Engineer: A tryptophan sits among the strands that form the binding site on this target, a BclA C-terminal domain-containing protein. The binder is a 68-residue helical minibinder.

Target sequence: MYNLTAQTVAIGANVLFSDNGVMSGTITHILGSDTIVLGSAGDYAVWFNVAGTEPNQFALFQNGVLVDGSIYGSGAGTQPNPGMVIITADADDALTVKNHSSTAAVGLASVIGGTEANSNASILIERIDS

Starting binder: HNMTLKEIVRLVLRLLRIQLEFFGGFPSDLDLFVRNIYVYVKTRNPKITEKKVREIVLDVIEYLKENQ

Folding the sequences together gives this model.
Amino acid sequence: MYNLTAQTVAIGANVLFSDNGVMSGTITHILGSDTIVLGSAGDYAVWFNVAGTEPNQFALFQNGVLVDGSIYGSGAGTQPNPGMVIITADADDALTVKNHSSTAAVGLASVIGGTEANSNASILIERIDS
Amino acid sequence: HNMTLKEIVRLVLRLLRIQLEFFGGFPSDLDLFVRNIYVYVKTRNPKITEKKVREIVLDVIEYLKENQ
Repeated sequence: MYNLTAQTVAIGANVLFSDNGVMSGTITHILGSDTIVLGSAGDYAVWFNVAGTEPNQFALFQNGVLVDGSIYGSGAGTQPNPGMVIITADADDALTVKNHSSTAAVGLASVIGGTEANSNASILIERIDS
Repeated sequence: HNMTLKEIVRLVLRLLRIQLEFFGGFPSDLDLFVRNIYVYVKTRNPKITEKKVREIVLDVIEYLKENQ
């Protein structure tokens, strides 16, 4: 999932993802929504990146609960800062990416450094249990 | 839930290949990357230490640099 639209993410608010990209298995997401659903129980590696216009700290939440070790910070705006965390999920668990602990609301710009819309947030999910 | 040392190395290799392919570089917060792997594998191999996981991560990064 990734986001191409401009948004402002208030402290405590979730990132919205405008697009899905390639989806596999039982992972689902409604375009423009904040929530990704893991349809199958299992262990998952989750990468997320938020290229906010300000210094920021975003984190992964699972069923509305902060995932330990998922707070990834950037000291400067517009830097790639992909975070990786591993979770164990039950079927139909819900994931969100939240502006949990930034000092202010964080902007996601639709066009940075060029003339085309860019990806300003993304999440990649890989099931890793055997 | 037992993981052998070889299985831990394979997991680390898989995760770092995905990181490199989709994000174009190795983790910027290496300490947290190592910690998150350690927390997961510790329950499956209680003898593993965070220091050992760090050694594995660094060895795999060096391997990937040499094969790119």

How do they meet?

Analyst: Every structure and outcome here is a computed prediction, with no binding measured. The binder's first helix lies across that tryptophan, target W47, and reaches target L124, E126 and I128. Its second helix runs from target G69 and Y72 past M84 to D43. Each trial makes swaps in the template, the best binder so far.

Engineer: What would you expect from R14F/I18T/F22E?

Analyst: Expect stronger binding, so this becomes the template. All three swaps are in helix 1. F14 still lies against target E126 and I128, giving up arginine's salt bridge to E126 and hydrogen bond to the R127 backbone. T18 keeps target W47 but leaves E126, and E22 retains the contact with target L124. Fewer contacts don't explain a gain, and no single swap can take the credit.

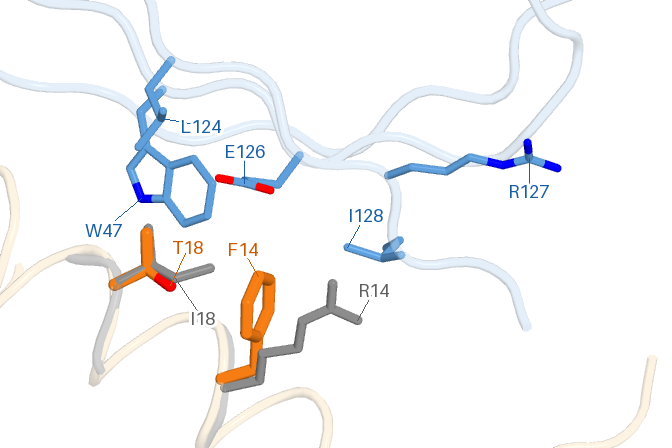
R14F and I18T near target W47, E126 and I128, with old side chains gray, new ones orange and target residues blue. These views use one predicted model apiece and draw its polar contacts as dashes; a bond that most other predictions lack is treated as absent in the text.

Engineer: What happens to affinity with T18V/N36E/R44N?

Analyst: Predicted affinity falls sharply. V18 still touches target W47. In helix 2, N36 hydrogen-bonds to target Y72 and the backbones of G69 and M84, whereas E36 only rests against target V85. N44 loses arginine's salt bridge to target D43. These polar losses are the likely cost.

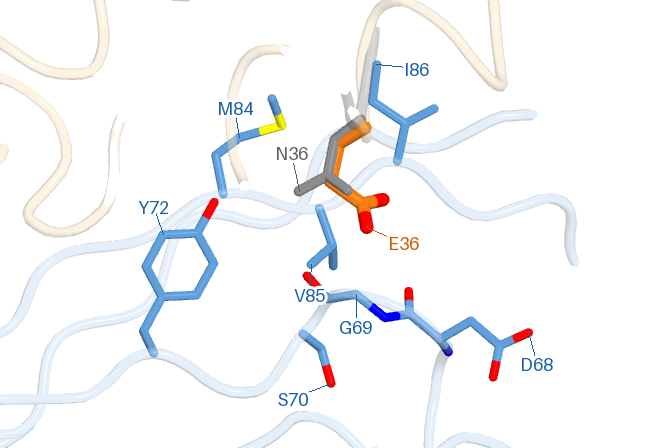
N36E near target G69, Y72, M84 and V85.

Engineer: Relative to the template, would T18F/F23Y/F33I raise or lower binding?

Analyst: Lower it, the prediction says. Each new side chain adds something: F18 reaches target L124, Y23 hydrogen-bonds to target S122, and I33 touches target Y72. But binder F14 trades target I128 for W47, Q19 loses its hydrogen bond to W47, and N36 leaves target V85. The local gains may disturb the wider fit.

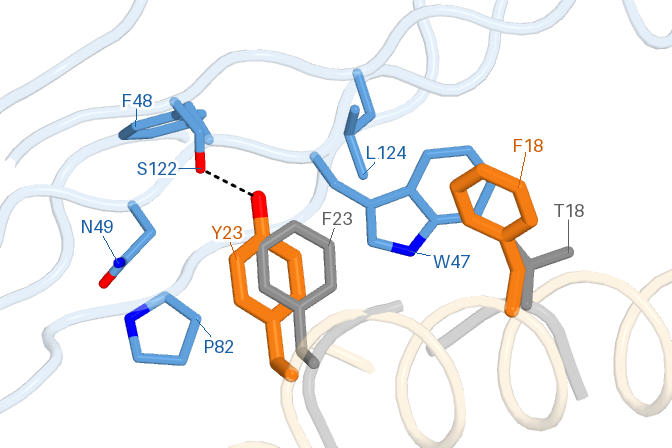
F23Y and T18F near target W47, S122 and L124.

Engineer: Should I expect L15M/L32M/N36D to leave binding intact, or change it?

Analyst: Expect a large change for the worse. M15 extends from target W47 to M84 and I86, and M32 keeps leucine's partners. D36 holds target Y72 but loses both backbone hydrogen bonds, plausibly because aspartate lacks asparagine's donor group. Binder L11 also leaves target I128, and Q19 loses its bond to W47.

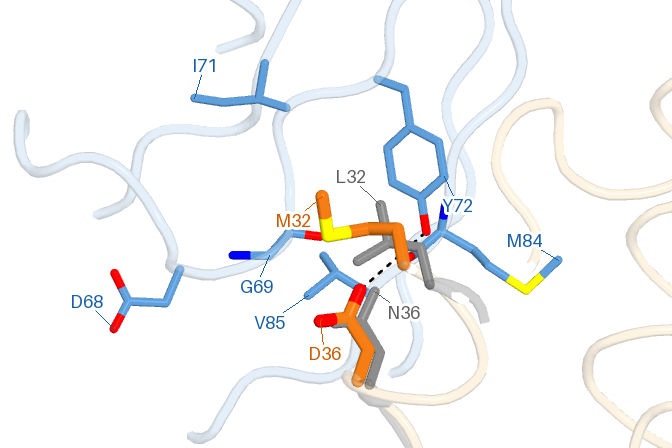
N36D and L32M near target G69, Y72 and M84.

Engineer: What would you expect with F14L/L15Y/Y40S?

Analyst: Expect much weaker binding, in a different pose. L14 has no stable partner, Y15 moves from target W47 to I30 and S33, and S40 meets target T35 instead of D43, I86 and I128. Removing two rings while adding one beside W47 may make the original fit untenable.

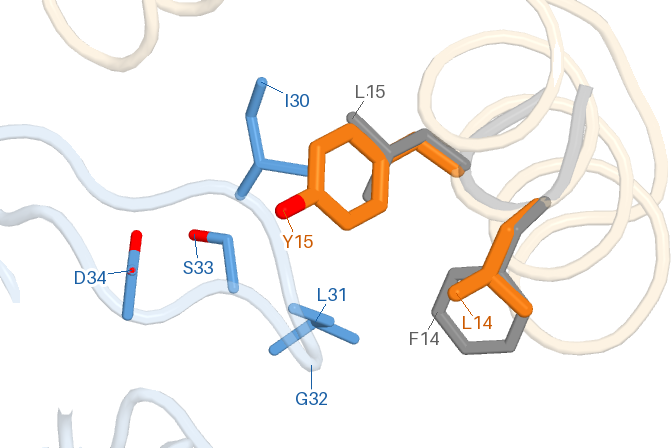
L15Y and F14L near target I30 and S33, with the old binder laid onto the new pose.

Engineer: What does E7D/Q19H do to affinity?

Analyst: Predicted affinity holds about steady, and the template stays. Binder position 7 makes no lasting contact either way. H19, in helix 1, keeps glutamine's packing and hydrogen bond with target W47 and adds P82, while binder F23 leaves target N49. Histidine seems an acceptable substitute.

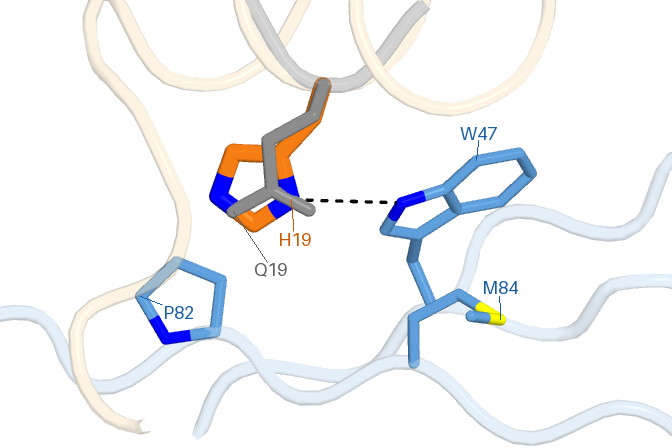
Q19H near target W47, P82 and M84.

Engineer: Would F14I/L15A/Y40F raise or lower binding?

Analyst: Lower it greatly, as modelled. I14 leaves target E126 and I128 and only grazes W47. A15 replaces leucine's packing against W47 with a backbone hydrogen bond. F40 packs as tyrosine does, but has no hydroxyl to bond with target D43. Both the reduced nonpolar coverage and that missing bond could matter.

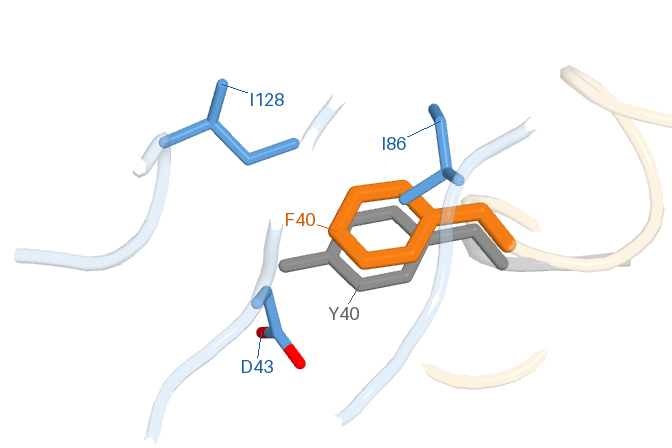
Y40F near target D43, I86 and I128.

Engineer: Would Q19S/L32H/F33Y leave binding intact?

Analyst: It changes predicted binding for the worse. S19 still hydrogen-bonds to target W47 but no longer packs against it. In helix 2, H32 keeps target Y72 and bonds to the G69 backbone, while Y33 stays on target M84. The added polarity may not repay the lost packing.

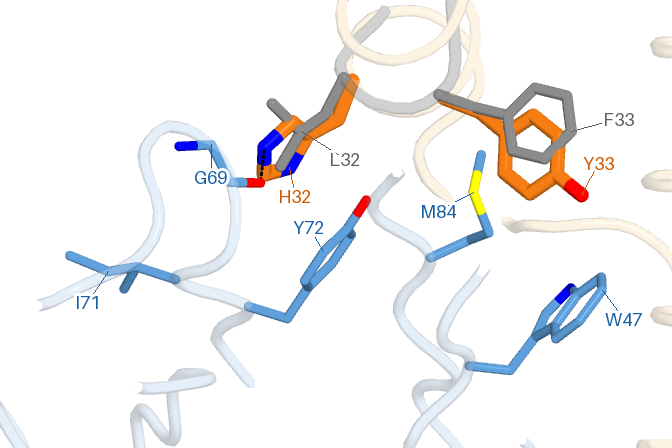
L32H and F33Y near target G69, Y72 and M84.

Engineer: What should I expect from Q19H/G25M/D29N?

Analyst: Expect stronger binding, and all three swaps carry forward. H19 lies against target W47 and P82, without glutamine's hydrogen bond. In the binder's loop, M25 reaches target P82 where glycine has no stable contact, and N29 brushes target Y72 as aspartate does. Covering proline's nonpolar ring with methionine is a plausible gain, since the earlier trial containing Q19H changes little, but it isn't isolated.

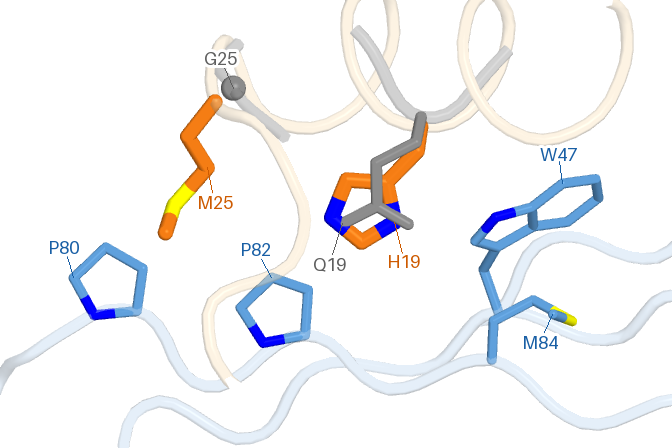
Q19H and G25M near target W47 and P82.

Engineer: What happens to affinity when F23L/L32E/R44Y goes in?

Analyst: Computed affinity drops steeply. At the end of helix 1, F23 spans target W47, N49 and P82, but L23 reaches only P82, which binder H19 now leaves. E32 puts a charge against target G69 and Y72, and Y44 replaces the salt bridge to target D43 with a hydrogen bond. Any of these could contribute.

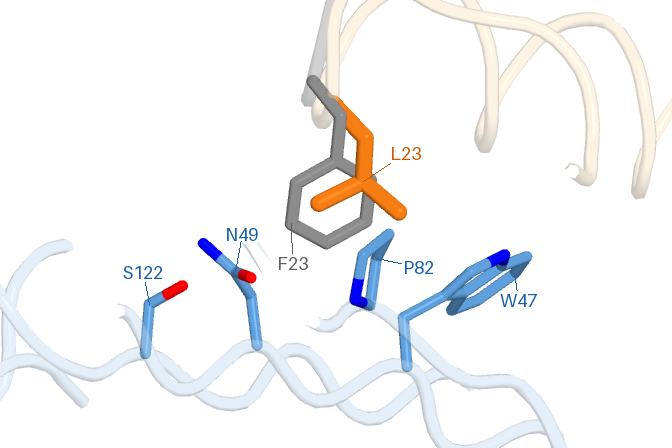
F23L near target W47, N49 and P82.

Engineer: Is T18Y/M25Y/F33Q likely to raise binding or lower it?

Analyst: Lower it by a lot, in the prediction. The three positions keep their respective target partners, W47, P82 and M84. Elsewhere, binder L11, F23 and N36 lose target I128, N49 and V85, respectively. Two bulky rings may shift the binder, and polar glutamine may suit the target's methionine poorly.

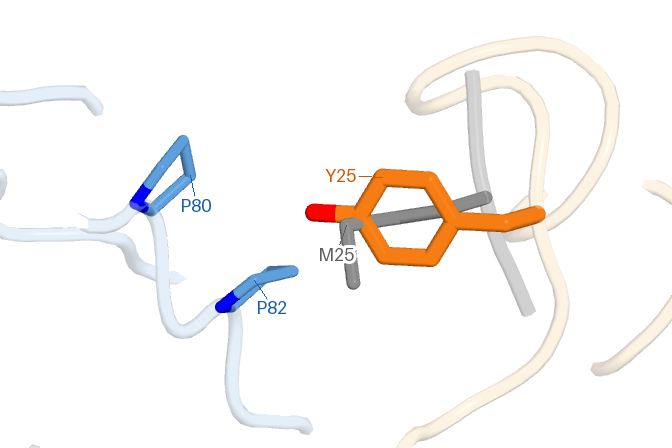
M25Y near target P80 and P82.

Engineer: Does E22Q/F23Q preserve binding or change it?

Analyst: Expect a change for the worse. Q22 stays against target L124. Q23 keeps target N49 and P82, even adding a hydrogen bond to N49, but loses W47. As with leucine, this suggests that phenylalanine's reach to the tryptophan is valuable.

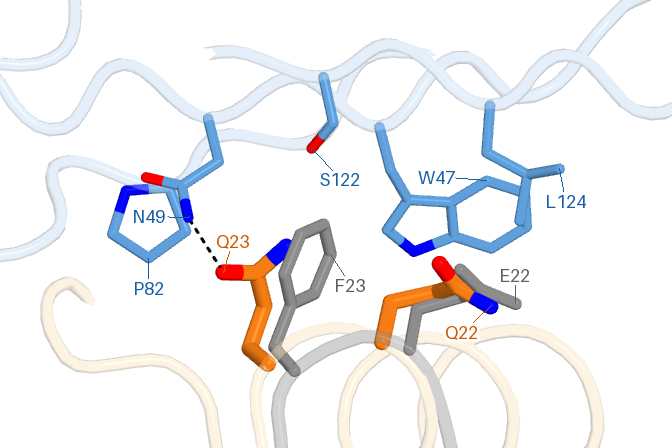
F23Q and E22Q near target W47, N49, P82 and L124.

Engineer: What would you expect if T4S/V12A were applied?

Analyst: Expect roughly unchanged binding, so the template stays. Neither binder position, 4 in a loop or 12 in helix 1, has a lasting target contact before or after. Binder I37 leaves target M84 at no evident cost.

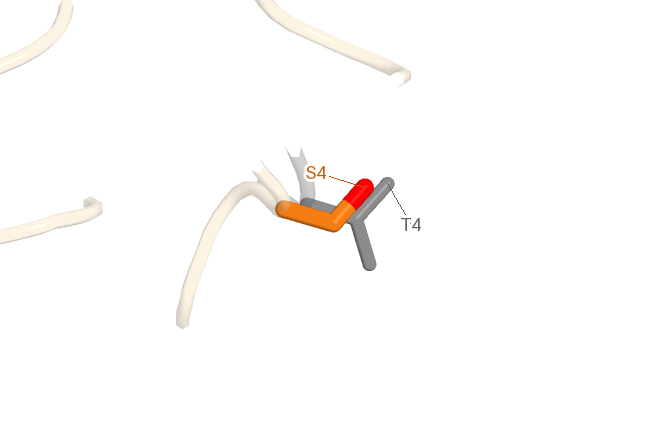
T4S, with no target residue close enough to be drawn.

Engineer: How does affinity respond to L11T/F14I/N36A?

Analyst: Predicted affinity falls a long way, and the binder can't be placed reliably, so its new contacts are unknown. In the template, L11 and F14 cover target I128, with F14 also on W47 and E126. Shrinking both while removing the binder's N36 amide probably weakens the hold of both helices.

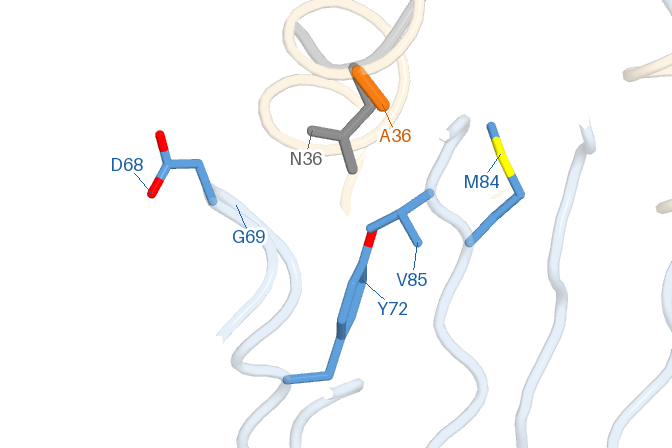
N36A with target G69, Y72, M84 and V85.

Engineer: Would R35H/K47E move binding up or down?

Analyst: Neither; predicted binding is about the same, and the swaps aren't kept. Binder positions 35, in helix 2, and 47, in the following loop, make no persistent target contact in either version, which may be why the charge change is tolerated.

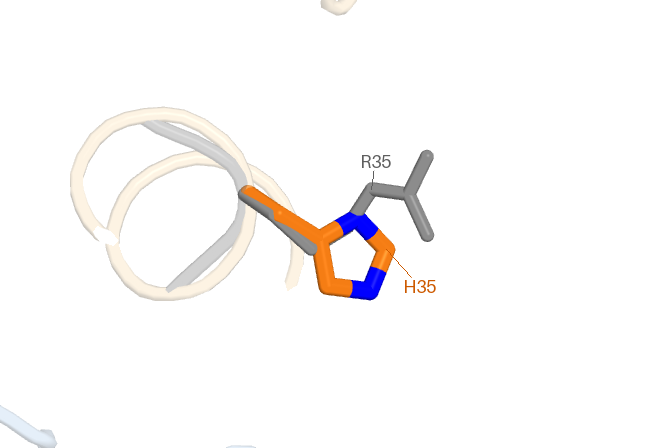
R35H, with no target residue near enough to show.

Engineer: Should M25L/L32S/N36T leave binding intact, or change it?

Analyst: Change it for the worse, as computed. L25 loses target P82, and S32 keeps target Y72 but not G69. T36 sits against target M84 and V85 and bonds to the I86 backbone, replacing asparagine's bonds to G69, M84 and Y72. That may be only partial compensation.

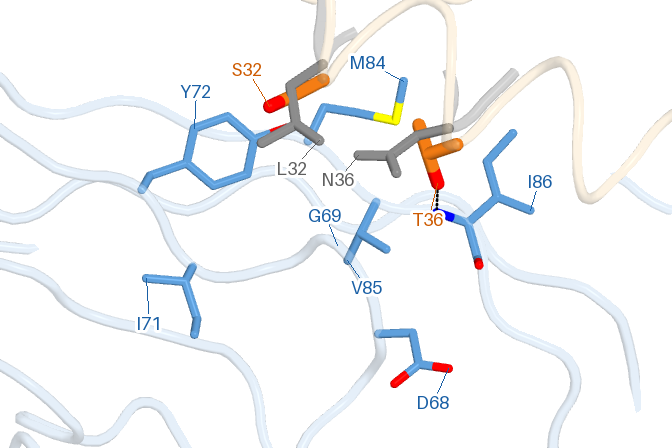
N36T and L32S near target G69, Y72, M84 and I86.

Engineer: What do you expect of F23L/N36L/Y40K?

Analyst: Expect far weaker binding, with no trustworthy pose to read contacts from. The swaps remove the binder's F23 ring from target W47, its N36 amide from the target backbone, and its Y40 ring from target I86 and I128. Lysine could in principle pair with target D43, but nothing suggests a rescue.

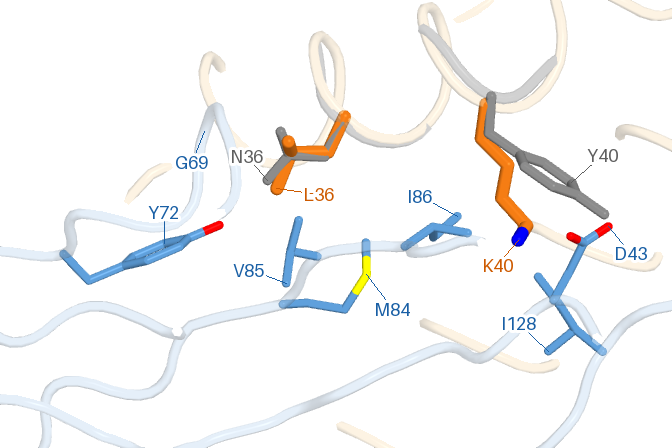
Y40K and N36L near target D43, Y72, M84 and I86, with the variant laid onto the earlier design's pose.

Engineer: What happens to affinity with H1S/E66A?

Analyst: Predicted affinity rises, and both swaps are kept. Neither the binder's N-terminal residue nor position 66 in helix 3 holds a target contact, before or after. Binder N36 gains packing against target G69, but the contacts don't explain how these swaps help.

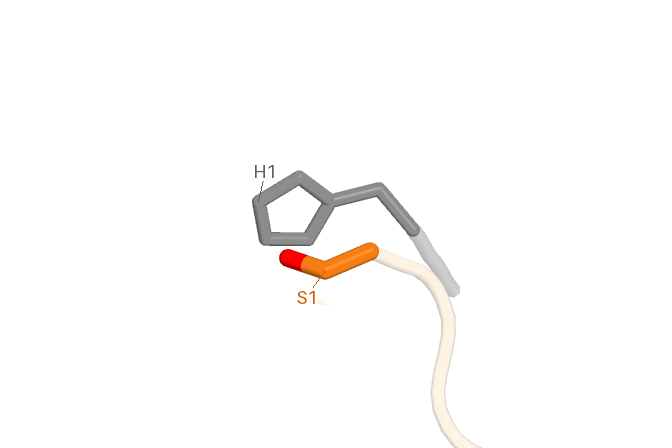
H1S, with no target residue close enough to appear.

Engineer: Which design is best overall?

Analyst: The one carrying H1S/R14F/I18T/Q19H/F22E/G25M/D29N/E66A. It is predicted to bind far better than the start, with a confidently modelled interface.

Its sequence: SNMTLKEIVRLVLFLLRTHLEEFGMFPSNLDLFVRNIYVYVKTRNPKITEKKVREIVLDVIEYLKANQ

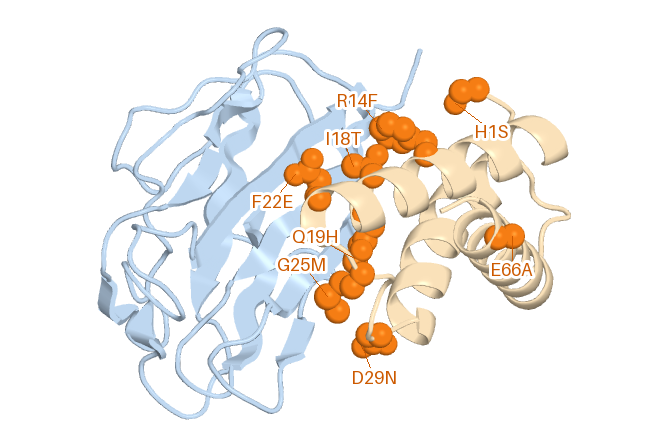
The final complex, target pale blue and binder pale orange, with side chains that differ from the start as orange spheres.

Engineer: So what does this target want from a binder?

Analyst: The swaps come in groups, so each preference is an inference. The predictions favor broad, largely nonpolar coverage of target W47, with phenylalanine at binder positions 14 and 23 and leucine at 15, flanked by T18 and H19. They also favor hydrophobic side chains around it: binder L11 on target I128, M25 on P82, L32 on G69 and Y72, and F33 on M84.

In helix 2, they favor precise polar groups: asparagine at 36 for target Y72 and the G69 and M84 backbones, and tyrosine at 40 and arginine at 44 for target D43. Every trial replacing binder F23, N36 or Y40 lowers predicted binding, even when the substitute is a close relative. The predictions argue against acids at 36, smaller side chains at 14, and trading established packing for an extra hydrogen bond. Positions away from the interface appear the freest to vary.